Shaping a minibinder against a putative 3-methyladenine DNA glycosylase

A tyrosine on a loop is the landmark of this site on a putative 3-methyladenine DNA glycosylase. The site also includes a strand carrying isoleucine and histidine, a group of arginines, and a loop ending in threonine and lysine. Every structure and binding outcome here is a prediction from modeled complexes, with nothing measured.

Target sequence: MTLPALLERSVVAVARGLVGWSLDHQGCGGVIVETEAYHDSEPACHAYVGCTARTRTLFLAPGVAYVYRSYGIHALLNVVVEAPGVGAAVLIRALEPLRGIDRMRERRGVYAVERLCAGPGRLTQALGVGLELNDSSLLEGPIALRPPALNTPKPSIVATPRVGITKATELPWRFCALGSRFVSAPRPAGEPAREALAARRGPARAANAAGGSAAAGGGSATTTGGSAAAGGGSASTGGGSATTTGGCAAAGS

The 63-residue starting binder, our first lead: MTKAEENALKLKAFTPEEKEDFLKVLKAALNDADGDGLTDEEILQIASQIIKEVEETFAEQNQ

The binder meets the target with its second and third helices and the loop between them. Replaced residues are always the binder's.

1. V25->A/D32->N changes helix 2, where V25 rests on target G164 and D32 forms a salt bridge with target R93 beside P120. The predicted verdict is severely detrimental. No reliable pose emerges. Lost packing or lost charge could be responsible, and the pair cannot be separated.

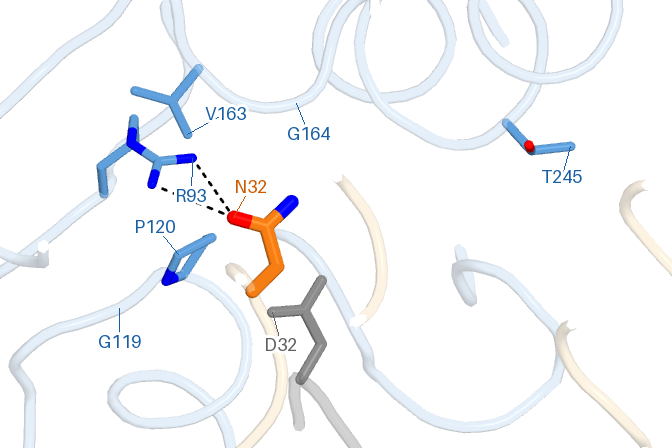
D32->N near target R93, G119 and P120, with the old side chain gray, the new one orange and target residues blue. Only one of the repeated predictions is pictured each time, with dashes for its possible hydrogen bonds; some don't hold up in repeat predictions, and the text doesn't count them.

2. L38->D/E53->N replaces a loop leucine lying against target I73 and a helix 3 glutamate that grazes T166. It yields a far looser predicted binder. The complex becomes uncertain, plausibly because aspartate is a poor partner for a nonpolar isoleucine.

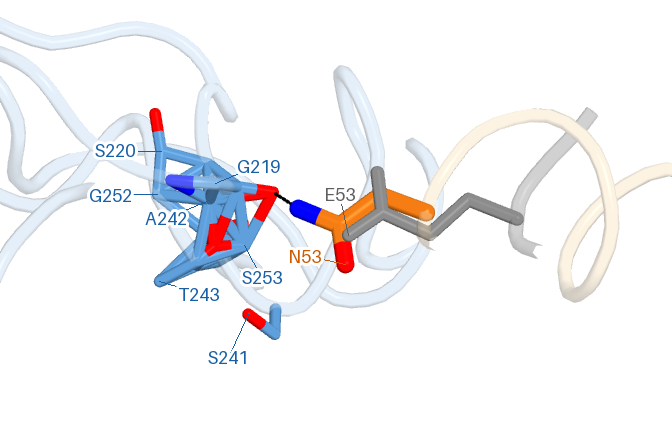
E53->N with target G219, S220 and S241.

3. D32->V/Q49->H alters the partner of target R93 and a helix 3 glutamine lying on Y71. The mutant is expected to be much less able to bind. The model cannot place it with confidence. Valine cannot form the salt bridge, though the histidine may contribute too.

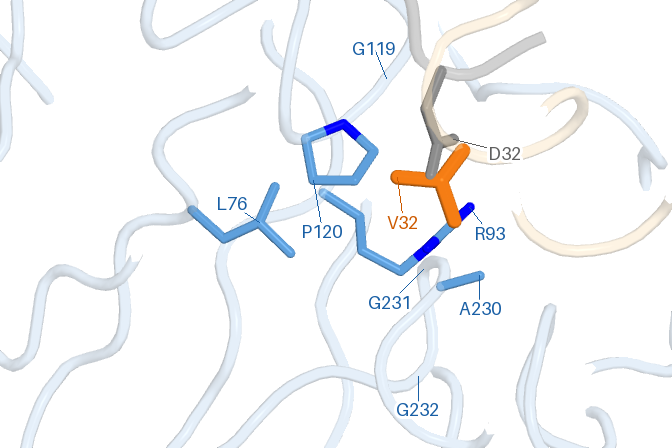
D32->V near target L76, R93 and P120.

4. N31->W/D34->Y replaces N31, whose backbone hydrogen-bonds to target R122, and the loop's D34, which pairs with R108, R115 and R122. Binding should weaken. There is no dependable pose, and I suspect that bulky rings cannot stand in for a carboxylate among arginines.

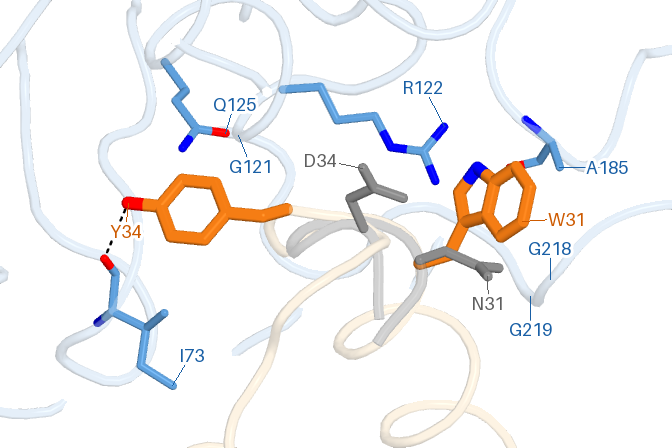
D34->Y and N31->W near target G121, R122 and Q125.

5. D32->E/T57->P lengthens the acid facing target R93 and removes a threonine that hydrogen-bonds to T166 and touches K167. Against the current lead, it ranks lower in predicted binding. Its placement is unresolved. The charge survives, so the likely culprits are the extra length or proline's disruption of helix 3.

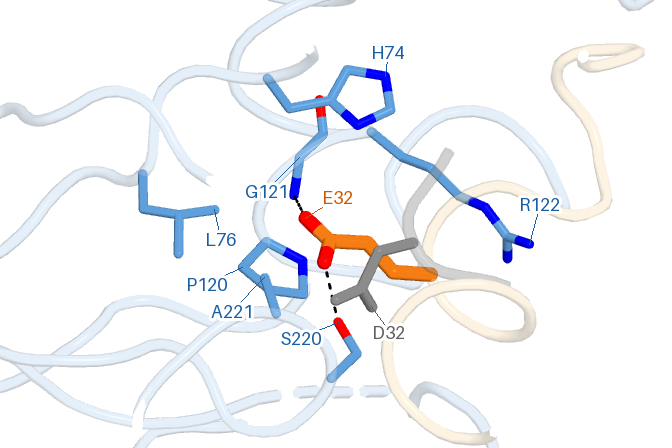
D32->E near target H74, P120 and R122.

6. D21->L/E53->D changes a helix 2 aspartate with no stable target contact and shortens the glutamate grazing target T166. Per the model, affinity probably rises, and this becomes the current lead. In a shifted pose, L21 lies against T166 while D53 still only brushes it. Leucine suits threonine's methyl group and is the more visible explanation, although neither replacement is tested alone.

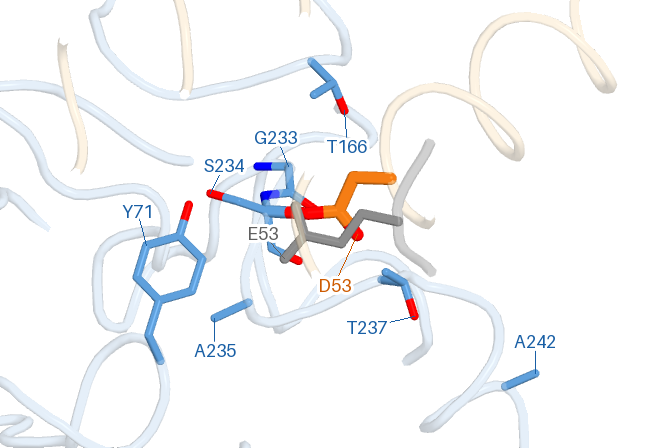
E53->D near target Y71 and T166.

7. A33->F/Q49->E enlarges an alanine touching target H74 at the end of helix 2 and charges the glutamine on Y71. The computed verdict is beneficial, so both replacements join the current lead. F33 now spans Y71, I73 and H74, probably filling space that alanine left open, and E49 stays on Y71. As the pose shifts, D32 settles against target G119 and G121 and exchanges its backbone-to-backbone bonds for a side-chain bond to the R122 backbone. Binder E60 loses its salt bridge to K167.

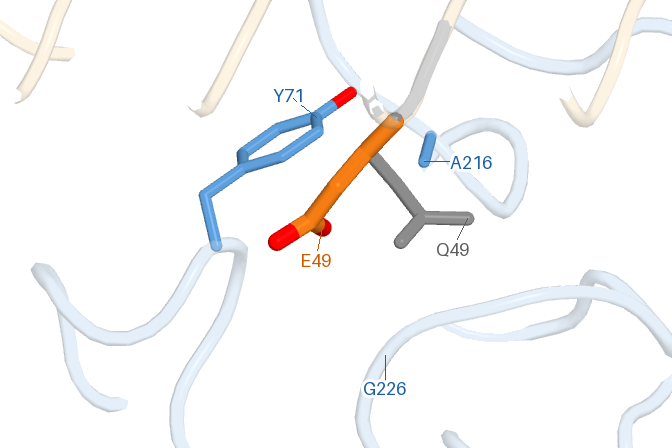
Q49->E beside target Y71, with the old binder laid onto the new pose.

8. E42->Y/E49->I replaces helix 3 glutamates resting on target I73 and Y71, respectively. The result is a looser predicted binder than the current lead. Both new side chains keep those partners in a shifted pose, so the contacts do not explain the loss. A more hydrophobic surface is not automatically a better fit.

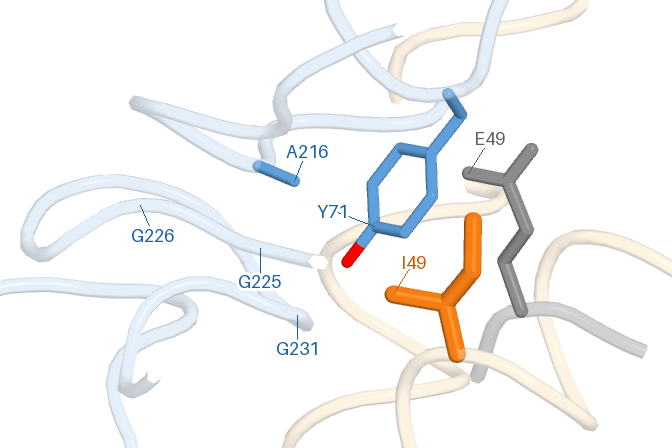
E49->I near target Y71 and G231.

9. L44->I/I50->V makes conservative changes in helix 3, where L44 has no lasting target contact and I50 lies on target Y71. The mutant is predicted to bind less well. V50 still reaches Y71, but D32 slips away from target G119 and G121. Salt bridges return from D32 to R93 and from E60 to K167, yet apparently do not compensate. The close seating of D32 may matter more.

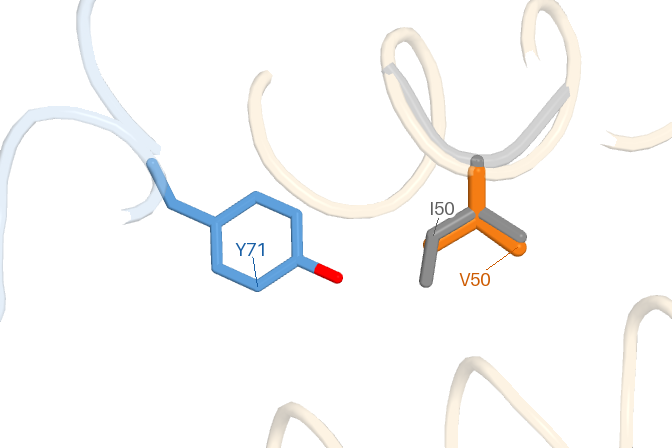
I50->V beside target Y71, with the old binder laid onto the new pose.

10. I46->F/I50->L changes both helix 3 isoleucines on target Y71, the first of which also touches I73. Binding should weaken greatly. The new residues keep these contacts, but F33 loses Y71, E42 loses I73, and T57 no longer packs against T166. The altered shapes probably push the binder out of register.

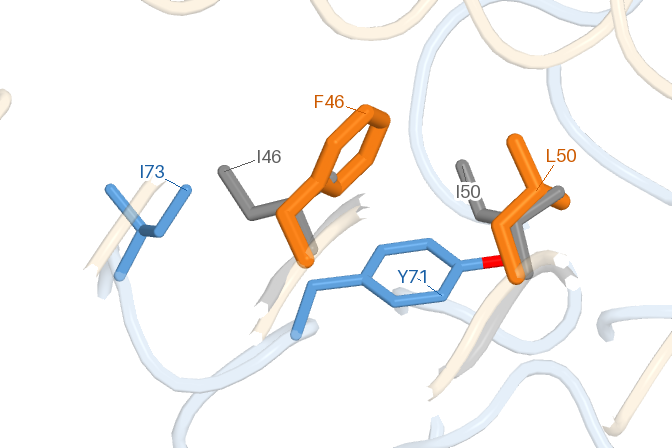
I46->F and I50->L at target Y71 and I73, with the old binder laid onto the new pose.

11. D32->E/D34->Y revisits both aspartates. D32 now nestles against target G119 through G121 and bonds to the G121 and R122 backbone, while D34 pairs with R115 and R122. Predicted binding ranks far below the current lead. The binder adopts a different pose, with E32 retaining only part of its footing and Y34 merely skimming the arginines. Both the short reach at 32 and the charge at 34 may be needed.

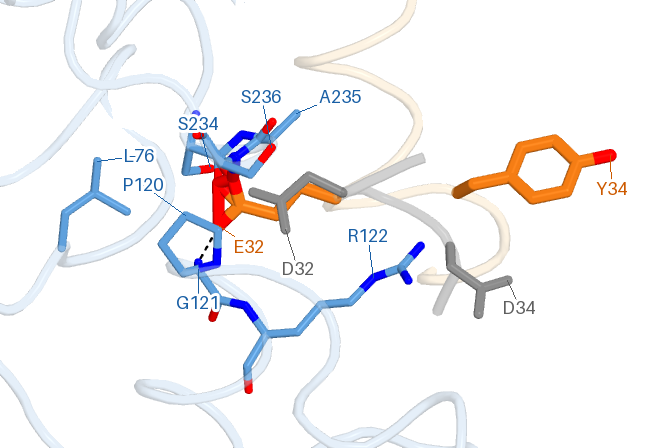
D32->E and D34->Y near target P120, G121 and R122.

12. I43->D/T57->N replaces a helix 3 isoleucine with no persistent target contact and the threonine on target T166 and K167. Modeled affinity drops sharply. No trustworthy pose results. If I43 supports the binder's core, a charge there could unsettle the fold, and asparagine may also fit T166 poorly.

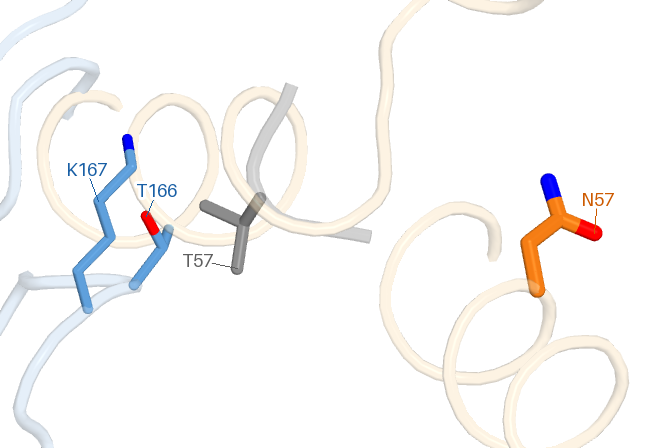
T57->N beside target T166 and K167.

13. L26->Y/E42->F puts rings in place of a helix 2 leucine without steady target contact and the glutamate on target I73. The predicted verdict is strongly detrimental. The binder docks differently, although F42 still touches I73 and Y26 finds no stable partner. The contacts leave the cause open, but both mutants with a ring at 42 fall behind.

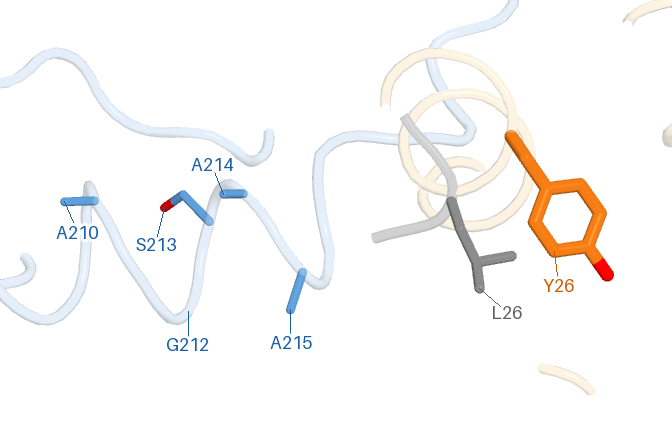
L26->Y with target A210, S213 and A215.

14. V25->I/L26->Q enlarges the valine on target G164 and A215 and makes the neighboring leucine polar. This yields a much looser predicted binder. In a different pose, I25 touches G164 and I165, while Q26 remains off the interface. Both replacements of L26 accompany large losses and new poses, hinting that it supports the binder's own packing.

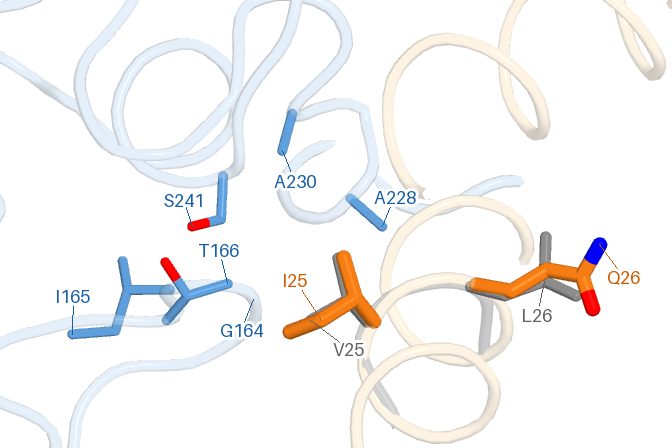
V25->I and L26->Q near target G164, I165 and T166, with the old binder laid onto the new pose.

15. L30->I/E42->N changes a helix 2 leucine with no regular target contact and the glutamate on target I73. The mutant is expected to bind about as well as the current lead, which stays in place. N42 keeps I73. With a shift in pose, D32 gains target H74 and D34 gains V110, while F33 loses Y71, so the changes may cancel. Position 42 seems not to require a charge.

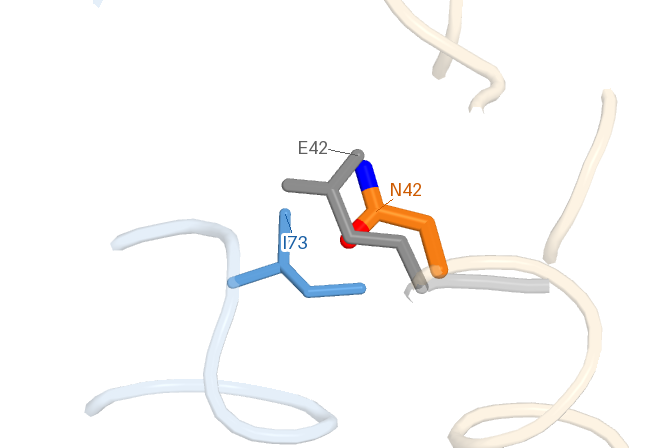
E42->N beside target I73, with the old binder laid onto the new pose.

16. L38->M/V54->A replaces the loop leucine on target I73 and a helix 3 valine that just reaches T166. Binding should weaken substantially. The pose shifts and neither new residue holds a target contact. Flexible methionine may brace the loop less well than leucine, or alanine may leave a gap.

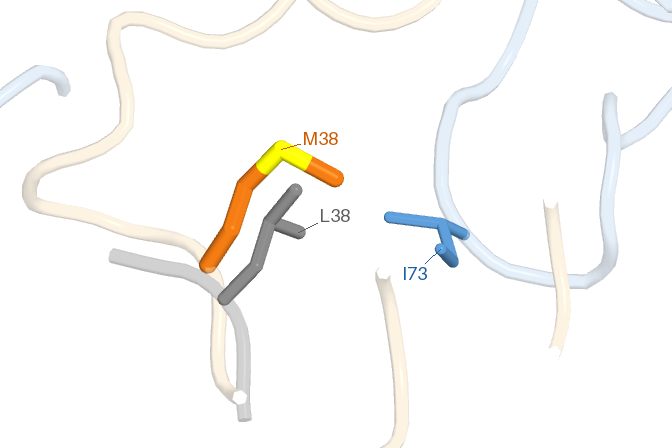
L38->M near target I73.

17. D36->M/E42->Q removes the acids from a loop residue now hydrogen-bonded to target H74 and Q125 and from the partner of I73. Against the current lead, it ranks higher in predicted binding and takes over. M36 lies along H74 and Q125, Q42 keeps I73, and the shifted pose lets the D34 backbone bond to target R108. Nonpolar packing may suit position 36 better than hydrogen bonds do, though Q42 could share the credit.

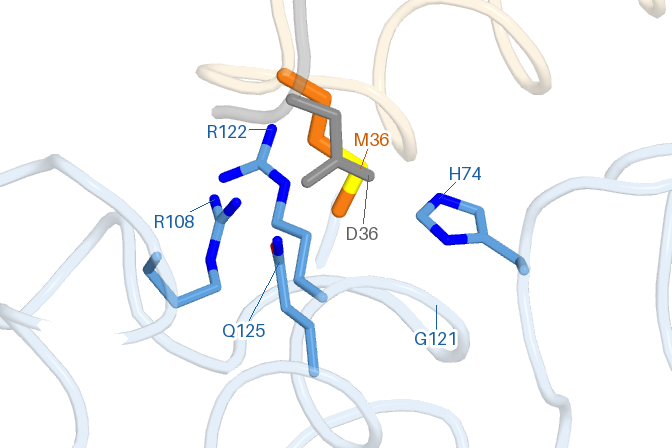
D36->M near target H74, R122 and Q125.

The best design carries D21->L/A33->F/D36->M/E42->Q/E49->E53-adjacent changes from three mutants, precisely D21->L/E53->D, A33->F/Q49->E and D36->M/E42->Q. It is predicted to bind far better than the start, with a confidently modeled interface.

Final sequence: MTKAEENALKLKAFTPEEKELFLKVLKAALNDFDGMGLTDEQILQIASEIIKDVEETFAEQNQ

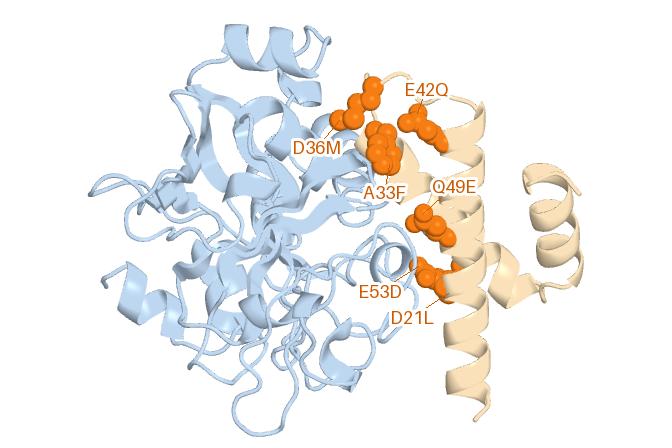
The final complex, with the target pale blue, the binder pale orange and side chains that differ from the start as orange spheres.

Since replacements came in pairs, any preference at a single position is an inference. The predictions favor short acids at binder positions 32 and 34, with D32 seated against target G119 through R122 and D34 paired with R108, R115 and R122. They favor closely fitted nonpolar cover for target Y71, I73 and H74, supplied by A29, F33, I46 and I50, with methionine at 36 reaching H74 and Q125. Polar side chains suit the margins, as with Q42 on I73 and E49 on Y71. Along the target's G164 to K167 loop, they favor valine at 25, leucine at 21 and a hydrogen-bonding threonine at 57.

The predictions argue against replacing D32 or D34, putting rings at 42, or reshaping I46 and I50. L26, L38 and I43 also look best left alone, even though they make no steady target contact in the final model.